# Fitting an antibody Fv to a phytocyanin domain

The site on this phytocyanin domain-containing protein, from a BOP-clade plant, mixed oily methionines, polar side chains and small residues offering little besides backbone. The chemical problem was to cover the nonpolar surface without burying polar groups unpaired.

Target: MWRCLCMSMLFKYSPSAHNVVAVNAAGYKSCSAPRGAKVYKSGSDRVTLARGTNYFICSFPGHCQAGMKIAVTAA

Starting Fv: VH: EVQLVESGPALVKPTQTLTLTCSFSGFSLSSSGGAASWIRQPPGKALEWLALITLSTRPVYITYSSSLKTRLTISKDTSKSQVVLTMTNMDPVDTATYYCARRDDSEDYTFADFDLWGRGTLVTVSS VL: QPVLTQPPSASGTPGQRVTISCSGSSSNVFFFGASWYQQVPGTAPKLLIYGSSKRPSGVPDRFSGSKSATSASLAISGLQSEDEADYYCAAVDISGDPSPVFGGGTKLTVL

Predicted complex (target, then binder):
């Protein structure tokens, strides 16, 4: 199992096509974000990871359901 | 049992438009999530991804290889259990085996995870 | 500059452990993890590893994978003659629209 040795993660993407939304496990499974979820949309976002599993989705229509999401575990 | 079968012409002349069909059996395009994709492989060379389309999820998401996107169109016909690729202006360098592949609906799979592949179909582009 | 780079060939003898590397062109190319495909000559590729280290059902545990920020590795322990094949790494490039990308492939010869 690979563990992240850094306290942050860099997301690079086309901001006209994607964003990064921090969600919980339920939102990850359902591809939904709670009201007030943190949204990153610059196209080059350095995100500080919390201990445990961090869940991120793309909230553009259809993207999360198509597989544009990730779960990352930080020790 | 889920199977994918590619079909289309074995020989295409330069400048012609190639149409390839991927037929799914044992799998419902209208009710199964995941995605379908086309990948090609020139003889003796590496795999090259071409296009992807999502299946039952809405809205439909489509993406193409950036270098070939002006020549490619991917679509699906759920009533026929088919995914179709067209590629315009074929050239001898496009000679390759063309594969269709599926990414199953799994929380663990990414856009690059294709868990089921067809046998492939060789397309030769020659005058 | 290719997004993913693999050595063009590798070799080993039966029973040996062999590793095949996959280097990314950016520090986060393996953000969504790495995938590995086995292609026996004349056949379609088969998904061997996903999520950097997970095996699909039916793949023997002598195949294993790992990653760092800029590289991924496939290890084959207890090498067998049937492992002679081409091996491709893959990842999702998100520097633009999300794109599956494949490495150039490594031809593994079992001596």
């Amino acid at each position: 199992m690979w563990r992240c040795l850094c306290m942050s993660m860099l997301f690079k993407y086309s901001p006209s096509a994607h964003n990064v939304v921090a969600v919980n496990a339920a939102g990850y499974k359902s591809c939904s974000a709670p009201r007030g979820a943190k949204v990153y949309k610059s196209g080059s976002d350095r995100v500080t990871l919390a201990r445990g599993t961090n869940y991120f989705i793309c909230s553009f229509p259809g993207h999360c359901q198509a597989g544009m999401k990730i779960a990352v575990t930080a020790a | 049992e889920v199977q994918l079968v590619e079909s289309g012409p074995a020989l295409v002349k330069p400048t012609q438009t190639l149409t390839l069909t991927c037929s799914f059996s044992g799998f419902s395009l209208s009710s199964s999530g995941g995605a379908a994709s086309w990948i090609r492989q020139p003889p003796g060379k590496a795999l090259e991804w071409l296009a992807l389309i999502t299946l039952s999820t809405r809205p439909v998401y489509i993406t193409y290889s950036s270098s070939l996107k002006t020549r490619l169109t991917i679509s699906k016909d759920t009533s026929k259990s088919q995914v179709v690729l067209t590629m315009t202006n074929m050239d001898p360098v496009d000679t390759a085996t063309y594969y269709c592949a599926r990414r199953d609906d799994s929380e663990d799979y990414t856009f690059a995870d294709f868990d089921l592949w067809g046998r492939g179909t060789l397309v030769t582009v020659s005058s | 500059q290719p997004v993913l780079t693999q050595p063009p060939s590798a070799s080993g003898t039966p029973g040996q452990r062999v590793t095949i590397s996959c280097s990314g062109s950016s520090s986060n190319v393996f953000f969504f993890g790495a995938s590995w495909y086995q292609q026996v000559p004349g056949t379609a590729p088969k998904l061997l590893i996903y999520g950097s280290s997970k095996r699909p059902s039916g793949v023997p545990d002598r195949f294993s994978g790992s990653k760092s920020a800029t590289s991924a590795s496939l290890a084959i322990s207890g090498l067998q003659s049937e492992d002679e094949a081409d091996y491709y790494c893959a990842a999702v490039d998100i520097s633009g629209d999300p794109s599956p990308v494949f490495g150039g492939g490594t031809k593994l010869t079992v001596l």

All structures and outcomes here were inferred by computation, not observed in experiments. Numbering is sequential along each chain. H: and L: mark the binder's heavy and light chains, and unprefixed residues belong to the target. Each design was compared with the parent, the best design up to that point.

## Design 1

Alanine in place of H:Arg103 and L:Ser95, leucine in place of L:Ile94 and serine in place of L:Gly96 ranked worse. No reliable pose emerged. In the parent, H:Arg103 hydrogen-bonded to the Ala66 backbone and L:Ile94 lay against Met68. Losing the arginine's donor groups may have contributed.

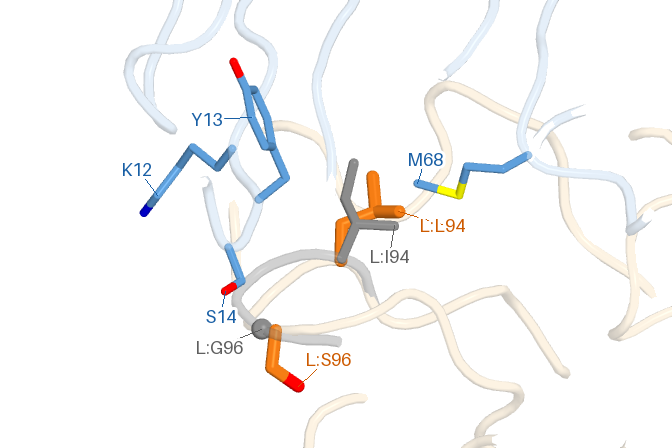
Leucine at L:94 and serine at L:96, overlaid on the parent's pose near Ser14 and Met68, with old side chains gray, new ones orange and target residues blue. Dashes in these pictures mark polar contacts in a single prediction; some don't hold up in repeat predictions, and the text doesn't count them.

## Design 2

The calculation disfavored arginine in place of H:Thr54 and H:Tyr61, leucine in place of L:Phe31 and asparagine in place of L:Asp97. The pose was uncertain. Both heavy-chain residues had contacted Ala66, whose methyl group offers a charge no partner, while L:Phe31 had covered Met9, Phe11 and Ile70.

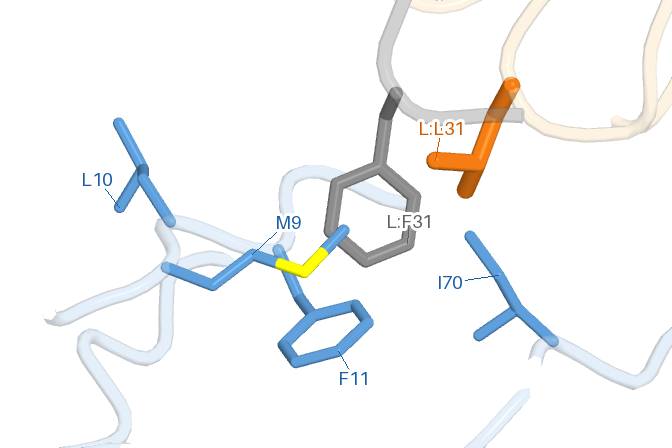
Leucine in place of L:Phe31, with Met9, Phe11 and Ile70.

## Design 3

Serine in place of H:Tyr61, tyrosine in place of H:Glu107, leucine in place of L:Phe31 and valine in place of L:Ile94 were predicted to weaken binding. The binder could not be placed reliably. Side chains that had met His63, Ala66, Met68 and the Phe11 patch all shrank, plausibly leaving less surface to bury.

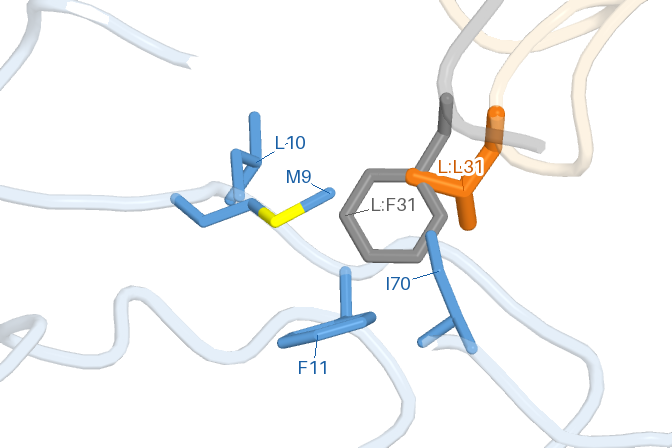
Leucine in place of L:Phe31, beside Met9, Leu10, Phe11 and Ile70.

## Design 4

Lysine in place of H:Tyr61, tryptophan in place of H:Phe111, histidine in place of L:Asn28 and valine in place of L:Ile94 ranked worse. Without a trustworthy pose, the cause stayed open. H:Phe111 had rested on Ala66, Gly67 and Met68, where a larger ring might crowd, and L:Asn28 had hydrogen-bonded to the Leu10 backbone.

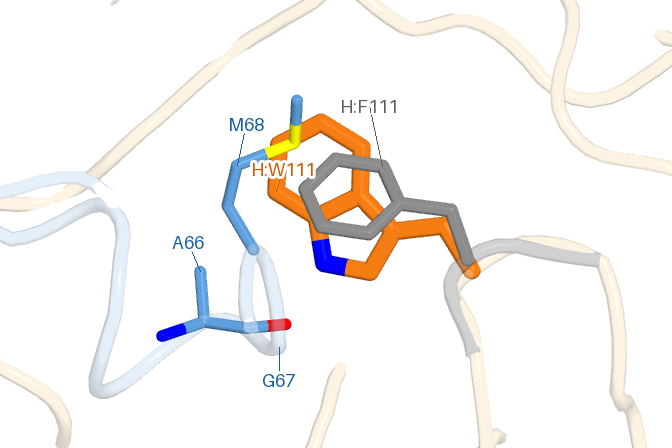
Tryptophan in place of H:Phe111, overlaid on the parent's pose by Ala66, Gly67 and Met68.

## Design 5

Glycine in place of both H:Asp104 and H:Asp108 ranked better, and this design became the parent. Neither position contacted the target steadily, before or after, but the pose shifted. H:Arg103 now hydrogen-bonded to the Gln65 backbone, H:Phe111 reached Gln65, and H:Tyr61 traded His63 for Pro61. H:Thr54 lost Ala66 and H:Thr57 lost Gln65. Less charge or more flexibility in CDR-H3 may have let the loop settle differently.

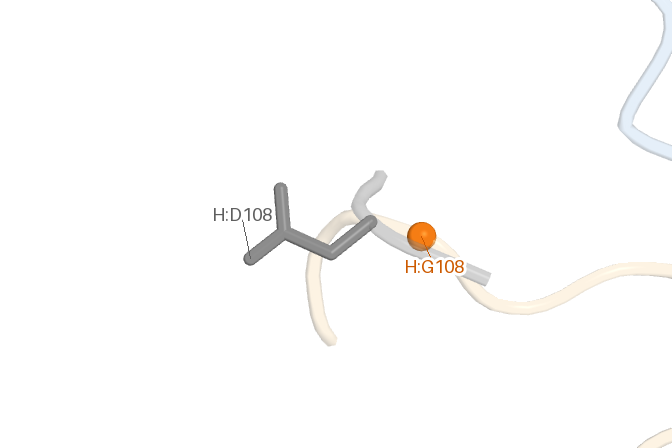
Glycine in place of H:Asp108, with no target residue near enough to draw.

## Design 6

Proline in place of H:Tyr61, with methionine in place of H:Thr110, was disfavored by the calculation. No dependable pose resulted. The tyrosine had lain on Pro61 and Gly62, and the threonine on Gly67. Proline removes the aromatic face and constrains the backbone, either of which could have mattered.

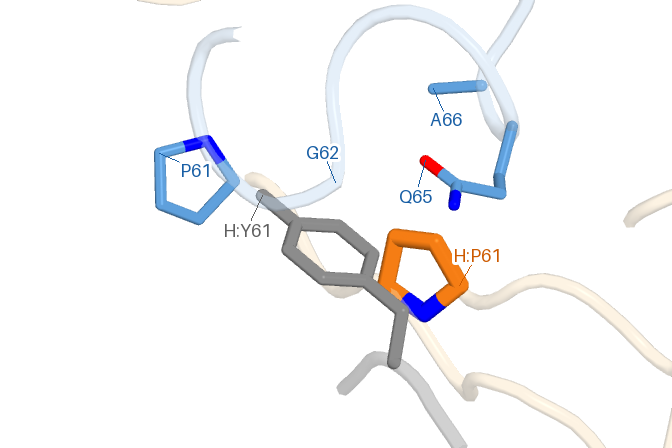
Proline in place of H:Tyr61, with Pro61, Gly62, Gln65 and Ala66.

## Design 7

Glutamine in place of H:Tyr61, serine in place of H:Phe111, aspartate in place of L:Phe32 and tyrosine in place of L:Lys54 ranked far worse. The pose was unresolved. The replaced rings had covered Pro61, Gly62 and the stretch from Gln65 to Lys69, and polar substitutes probably lost much of that packing.

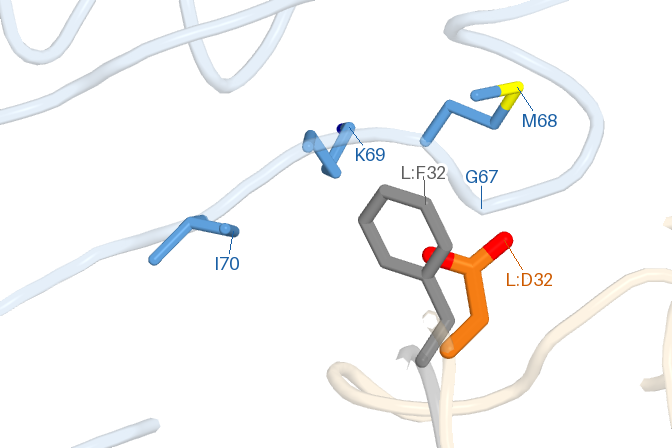
Aspartate in place of L:Phe32, overlaid on the parent's pose near Gly67, Met68 and Lys69.

## Design 8

Arginine in place of H:Tyr61 and serine in place of L:Gly96 were predicted to weaken binding. The model gave no clear placement. Besides removing the ring from Pro61 and Gly62, this pair added a side chain where glycine's backbone had hydrogen-bonded to His18, possibly disturbing that loop.

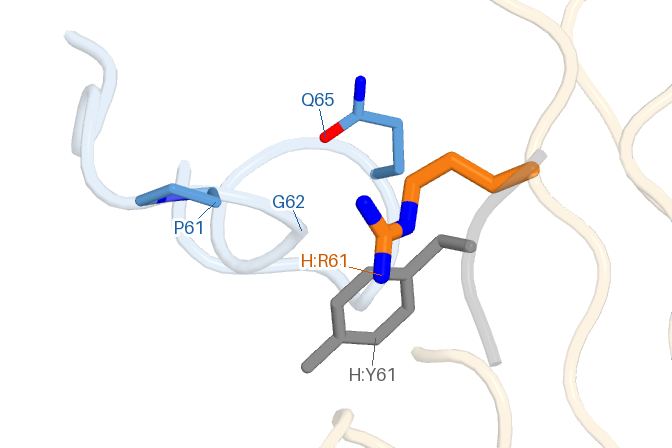
Arginine in place of H:Tyr61, with Pro61, Gly62 and Gln65.

## Design 9

The calculation favored alanine in place of H:Val60, tyrosine in place of H:Glu107, leucine in place of L:Phe32 and methionine in place of L:Pro98. All were carried forward. In a shifted pose, H:Tyr107 met Tyr28 and Ala71, while H:Ala60 made no steady contact. L:Leu32 kept Gly67 and Met68 but not Lys69, and L:Met98 kept His63 and Ala66 but not Met68. L:Phe31 gained Met68, and L:Ile94 lost its backbone hydrogen bond to His18. Nonpolar packing may have fitted better overall, but no substitution could be credited alone.

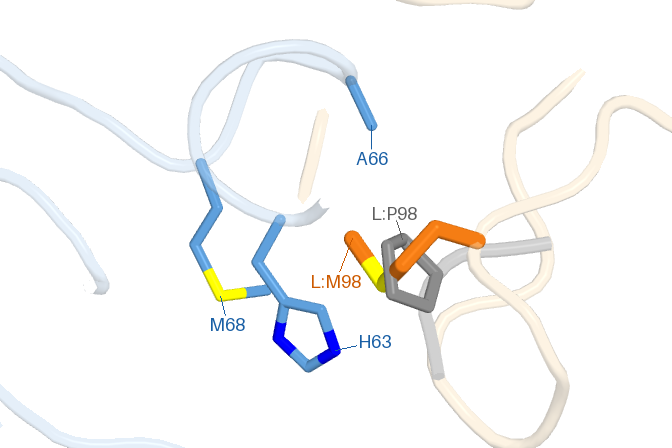
Methionine in place of L:Pro98, with His63, Ala66 and Met68.

## Design 10

Phenylalanine in place of L:Leu32 and aspartate in place of L:Ile94 ranked far worse. No convincing pose was found. Both parent residues had touched Met68, and a carboxylate beside that nonpolar side chain would likely shed water without compensation.

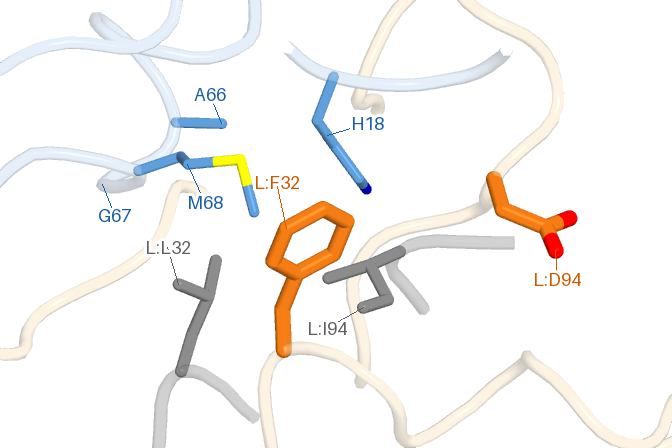
Phenylalanine at L:32 and aspartate at L:94, with His18, Gly67 and Met68.

## Design 11

Methionine in place of H:Phe111 and serine in place of H:Asp113 ranked worse. Methionine retained Ala66 but lost the Gln65 contact and the backbone-to-backbone hydrogen bond with Ala66, while H:113 remained out of steady contact. The pose shifted, adding contacts for H:Thr54 and H:Tyr61 but costing H:Tyr107, L:Phe31 and L:Met98 some of theirs. The rigid ring may have helped align the backbone.

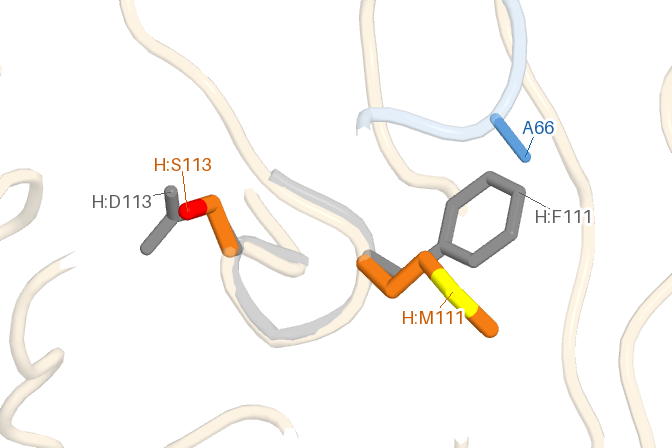
Methionine at H:111 and serine at H:113 near Ala66, with the parent overlaid on the new pose.

## Design 12

Lysine in place of H:Tyr107, isoleucine in place of H:Thr110 and leucine in place of both H:Phe111 and L:Val92 were strongly disfavored. Lysine lost Tyr28 and Ala71, isoleucine only grazed Gly67, and L:Leu92 made no steady contact. Like methionine, H:Leu111 kept Ala66 but lost Gln65 and the backbone hydrogen bond, again suggesting a role for the ring. New contacts with His63, Lys12 and Met9 in the shifted pose did not compensate.

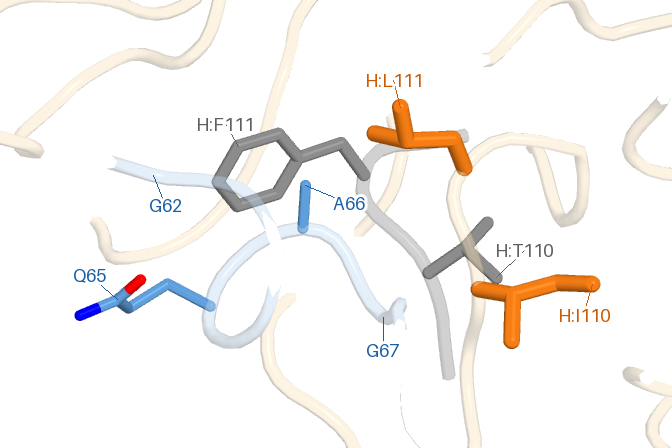
Leucine at H:111 and isoleucine at H:110, with Gln65, Ala66 and Gly67.

## Design 13

Glutamate in place of H:Tyr107 and aspartate in place of L:Asn28 were predicted to strengthen binding, giving a new parent. The restored glutamate gave up Ala71 but both touched and hydrogen-bonded to Tyr28, whose hydroxyl suits a carboxylate. L:Ile94 regained its backbone bond to His18. L:28 had no steady contact in either form, though an indirect contribution could not be excluded.

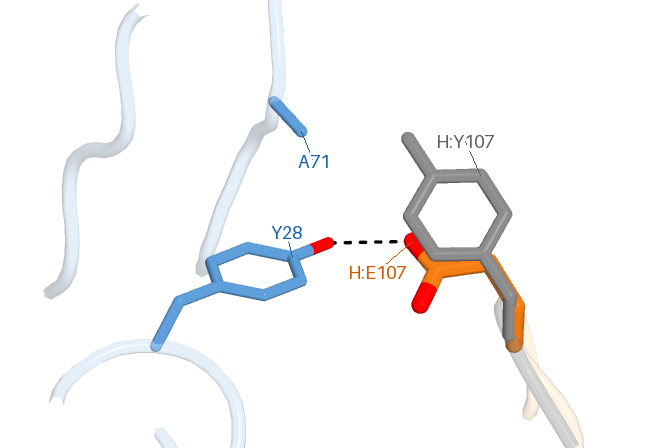
Glutamate in place of H:Tyr107, with Tyr28 and Ala71.

## Design 14

Valine in place of H:Thr54, with asparagine in place of L:Leu32, ranked far worse. Valine only brushed Gln65, which H:Thr57 also lost, and asparagine scarcely reached Gly67 and Met68. Both substitutions plausibly mismatched polarity, removing a hydroxyl beside an amide and putting an amide beside methionine.

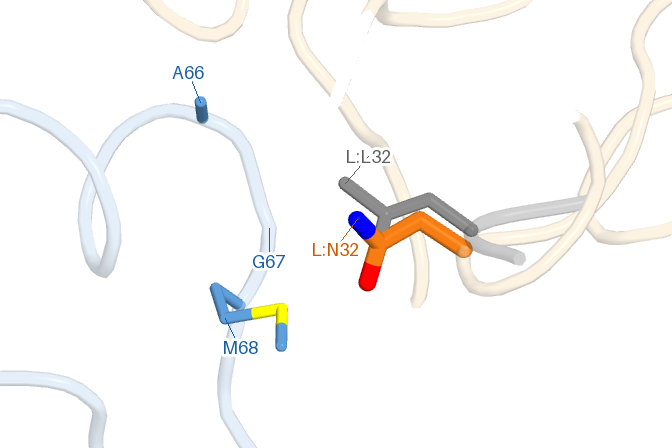
Asparagine in place of L:Leu32, with Ala66, Gly67 and Met68.

## Design 15

Threonine in place of H:Tyr61 and tryptophan in place of L:Phe31 were predicted to weaken binding greatly. Threonine lost Pro61 and only skimmed Gly62 and Gln65. Tryptophan kept Met1 and Met68 but lost Trp2. H:Thr57 left Gln65 and L:Ile94 left His18 and Met68, suggesting that the changes in size unsettled the wider interface.

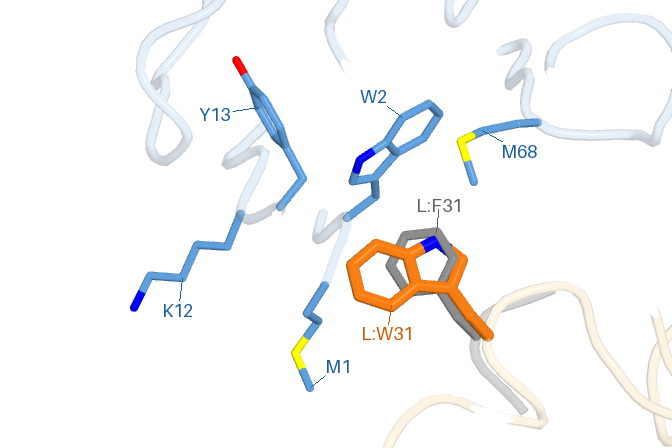
Tryptophan in place of L:Phe31, with Met1, Trp2 and Met68.

## Design 16

The calculation strongly disfavored phenylalanine in place of both H:Tyr61 and L:Leu32. H:Phe61 kept Gly62 but lost Pro61. L:Phe32 met the same residues as leucine, yet L:Ile94 and L:Met98 lost Met68, and L:Ile94's bond to His18 disappeared. The larger side chain may have displaced its neighbors, although the missing tyrosine hydroxyl could also have mattered.

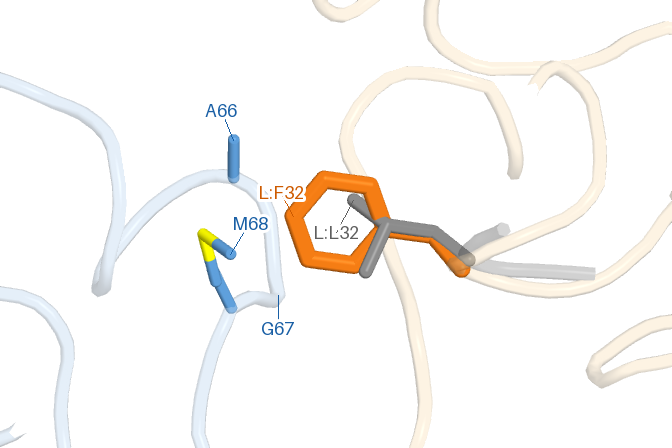
Phenylalanine in place of L:Leu32, with Ala66, Gly67 and Met68.

## Design 17

Methionine in place of H:Tyr61 and tryptophan in place of L:Leu32 ranked far worse. The pose could not be determined reliably. Losing the ring over Pro61 and Gly62, or adding bulk beside Gly67 and Met68, could explain the result.

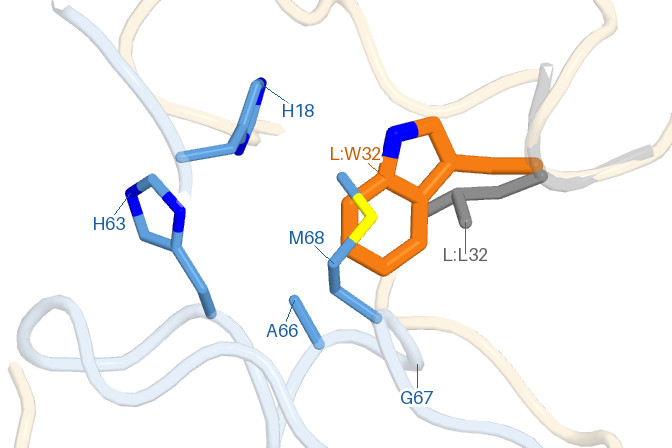
Tryptophan in place of L:Leu32, overlaid on the parent's pose near Ala66, Gly67 and Met68.

## What the predictions favored

Design 13 was the best overall and ranked far better than the start, with a moderately confident predicted interface. It carried H:Ala60, H:Gly104, H:Gly108, L:Asp28, L:Leu32 and L:Met98.

Final Fv: VH: EVQLVESGPALVKPTQTLTLTCSFSGFSLSSSGGAASWIRQPPGKALEWLALITLSTRPAYITYSSSLKTRLTISKDTSKSQVVLTMTNMDPVDTATYYCARRGDSEGYTFADFDLWGRGTLVTVSS VL: QPVLTQPPSASGTPGQRVTISCSGSSSDVFFLGASWYQQVPGTAPKLLIYGSSKRPSGVPDRFSGSKSATSASLAISGLQSEDEADYYCAAVDISGDMSPVFGGGTKLTVL

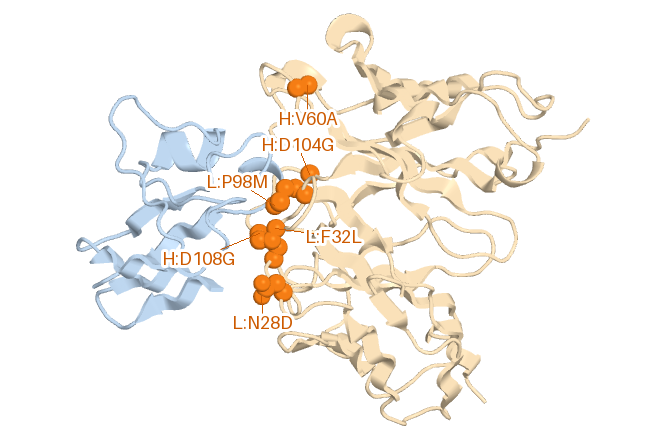
The final complex, with the target pale blue, the binder pale orange and side chains that differ from the start as orange spheres.

The predictions favored a binder centered on the target's Pro61 to Met68 stretch. Tyrosine at H:61 covered Pro61 and Gly62, and phenylalanine at H:111 covered Gln65 and Ala66 while bonding backbone to backbone. L:Phe31, L:Leu32, L:Ile94 and L:Met98 gathered nonpolar surface around Met68, with L:Phe31 extending to Met1 and Trp2.

Polar groups completed the fit: threonines at H:54 and H:57 beside Gln65, arginine at H:103 bonding to its backbone, glutamate at H:107 pairing with Tyr28, and the L:Ile94 backbone meeting His18. Away from direct contact, glycines were favored over the aspartates at H:104 and H:108.

Because substitutions always came in groups, these preferences remained inferences. The calculations argued against replacing H:Tyr61 or H:Phe111, putting polar or charged side chains at L:32 or L:94, and enlarging L:Phe31 or L:Leu32.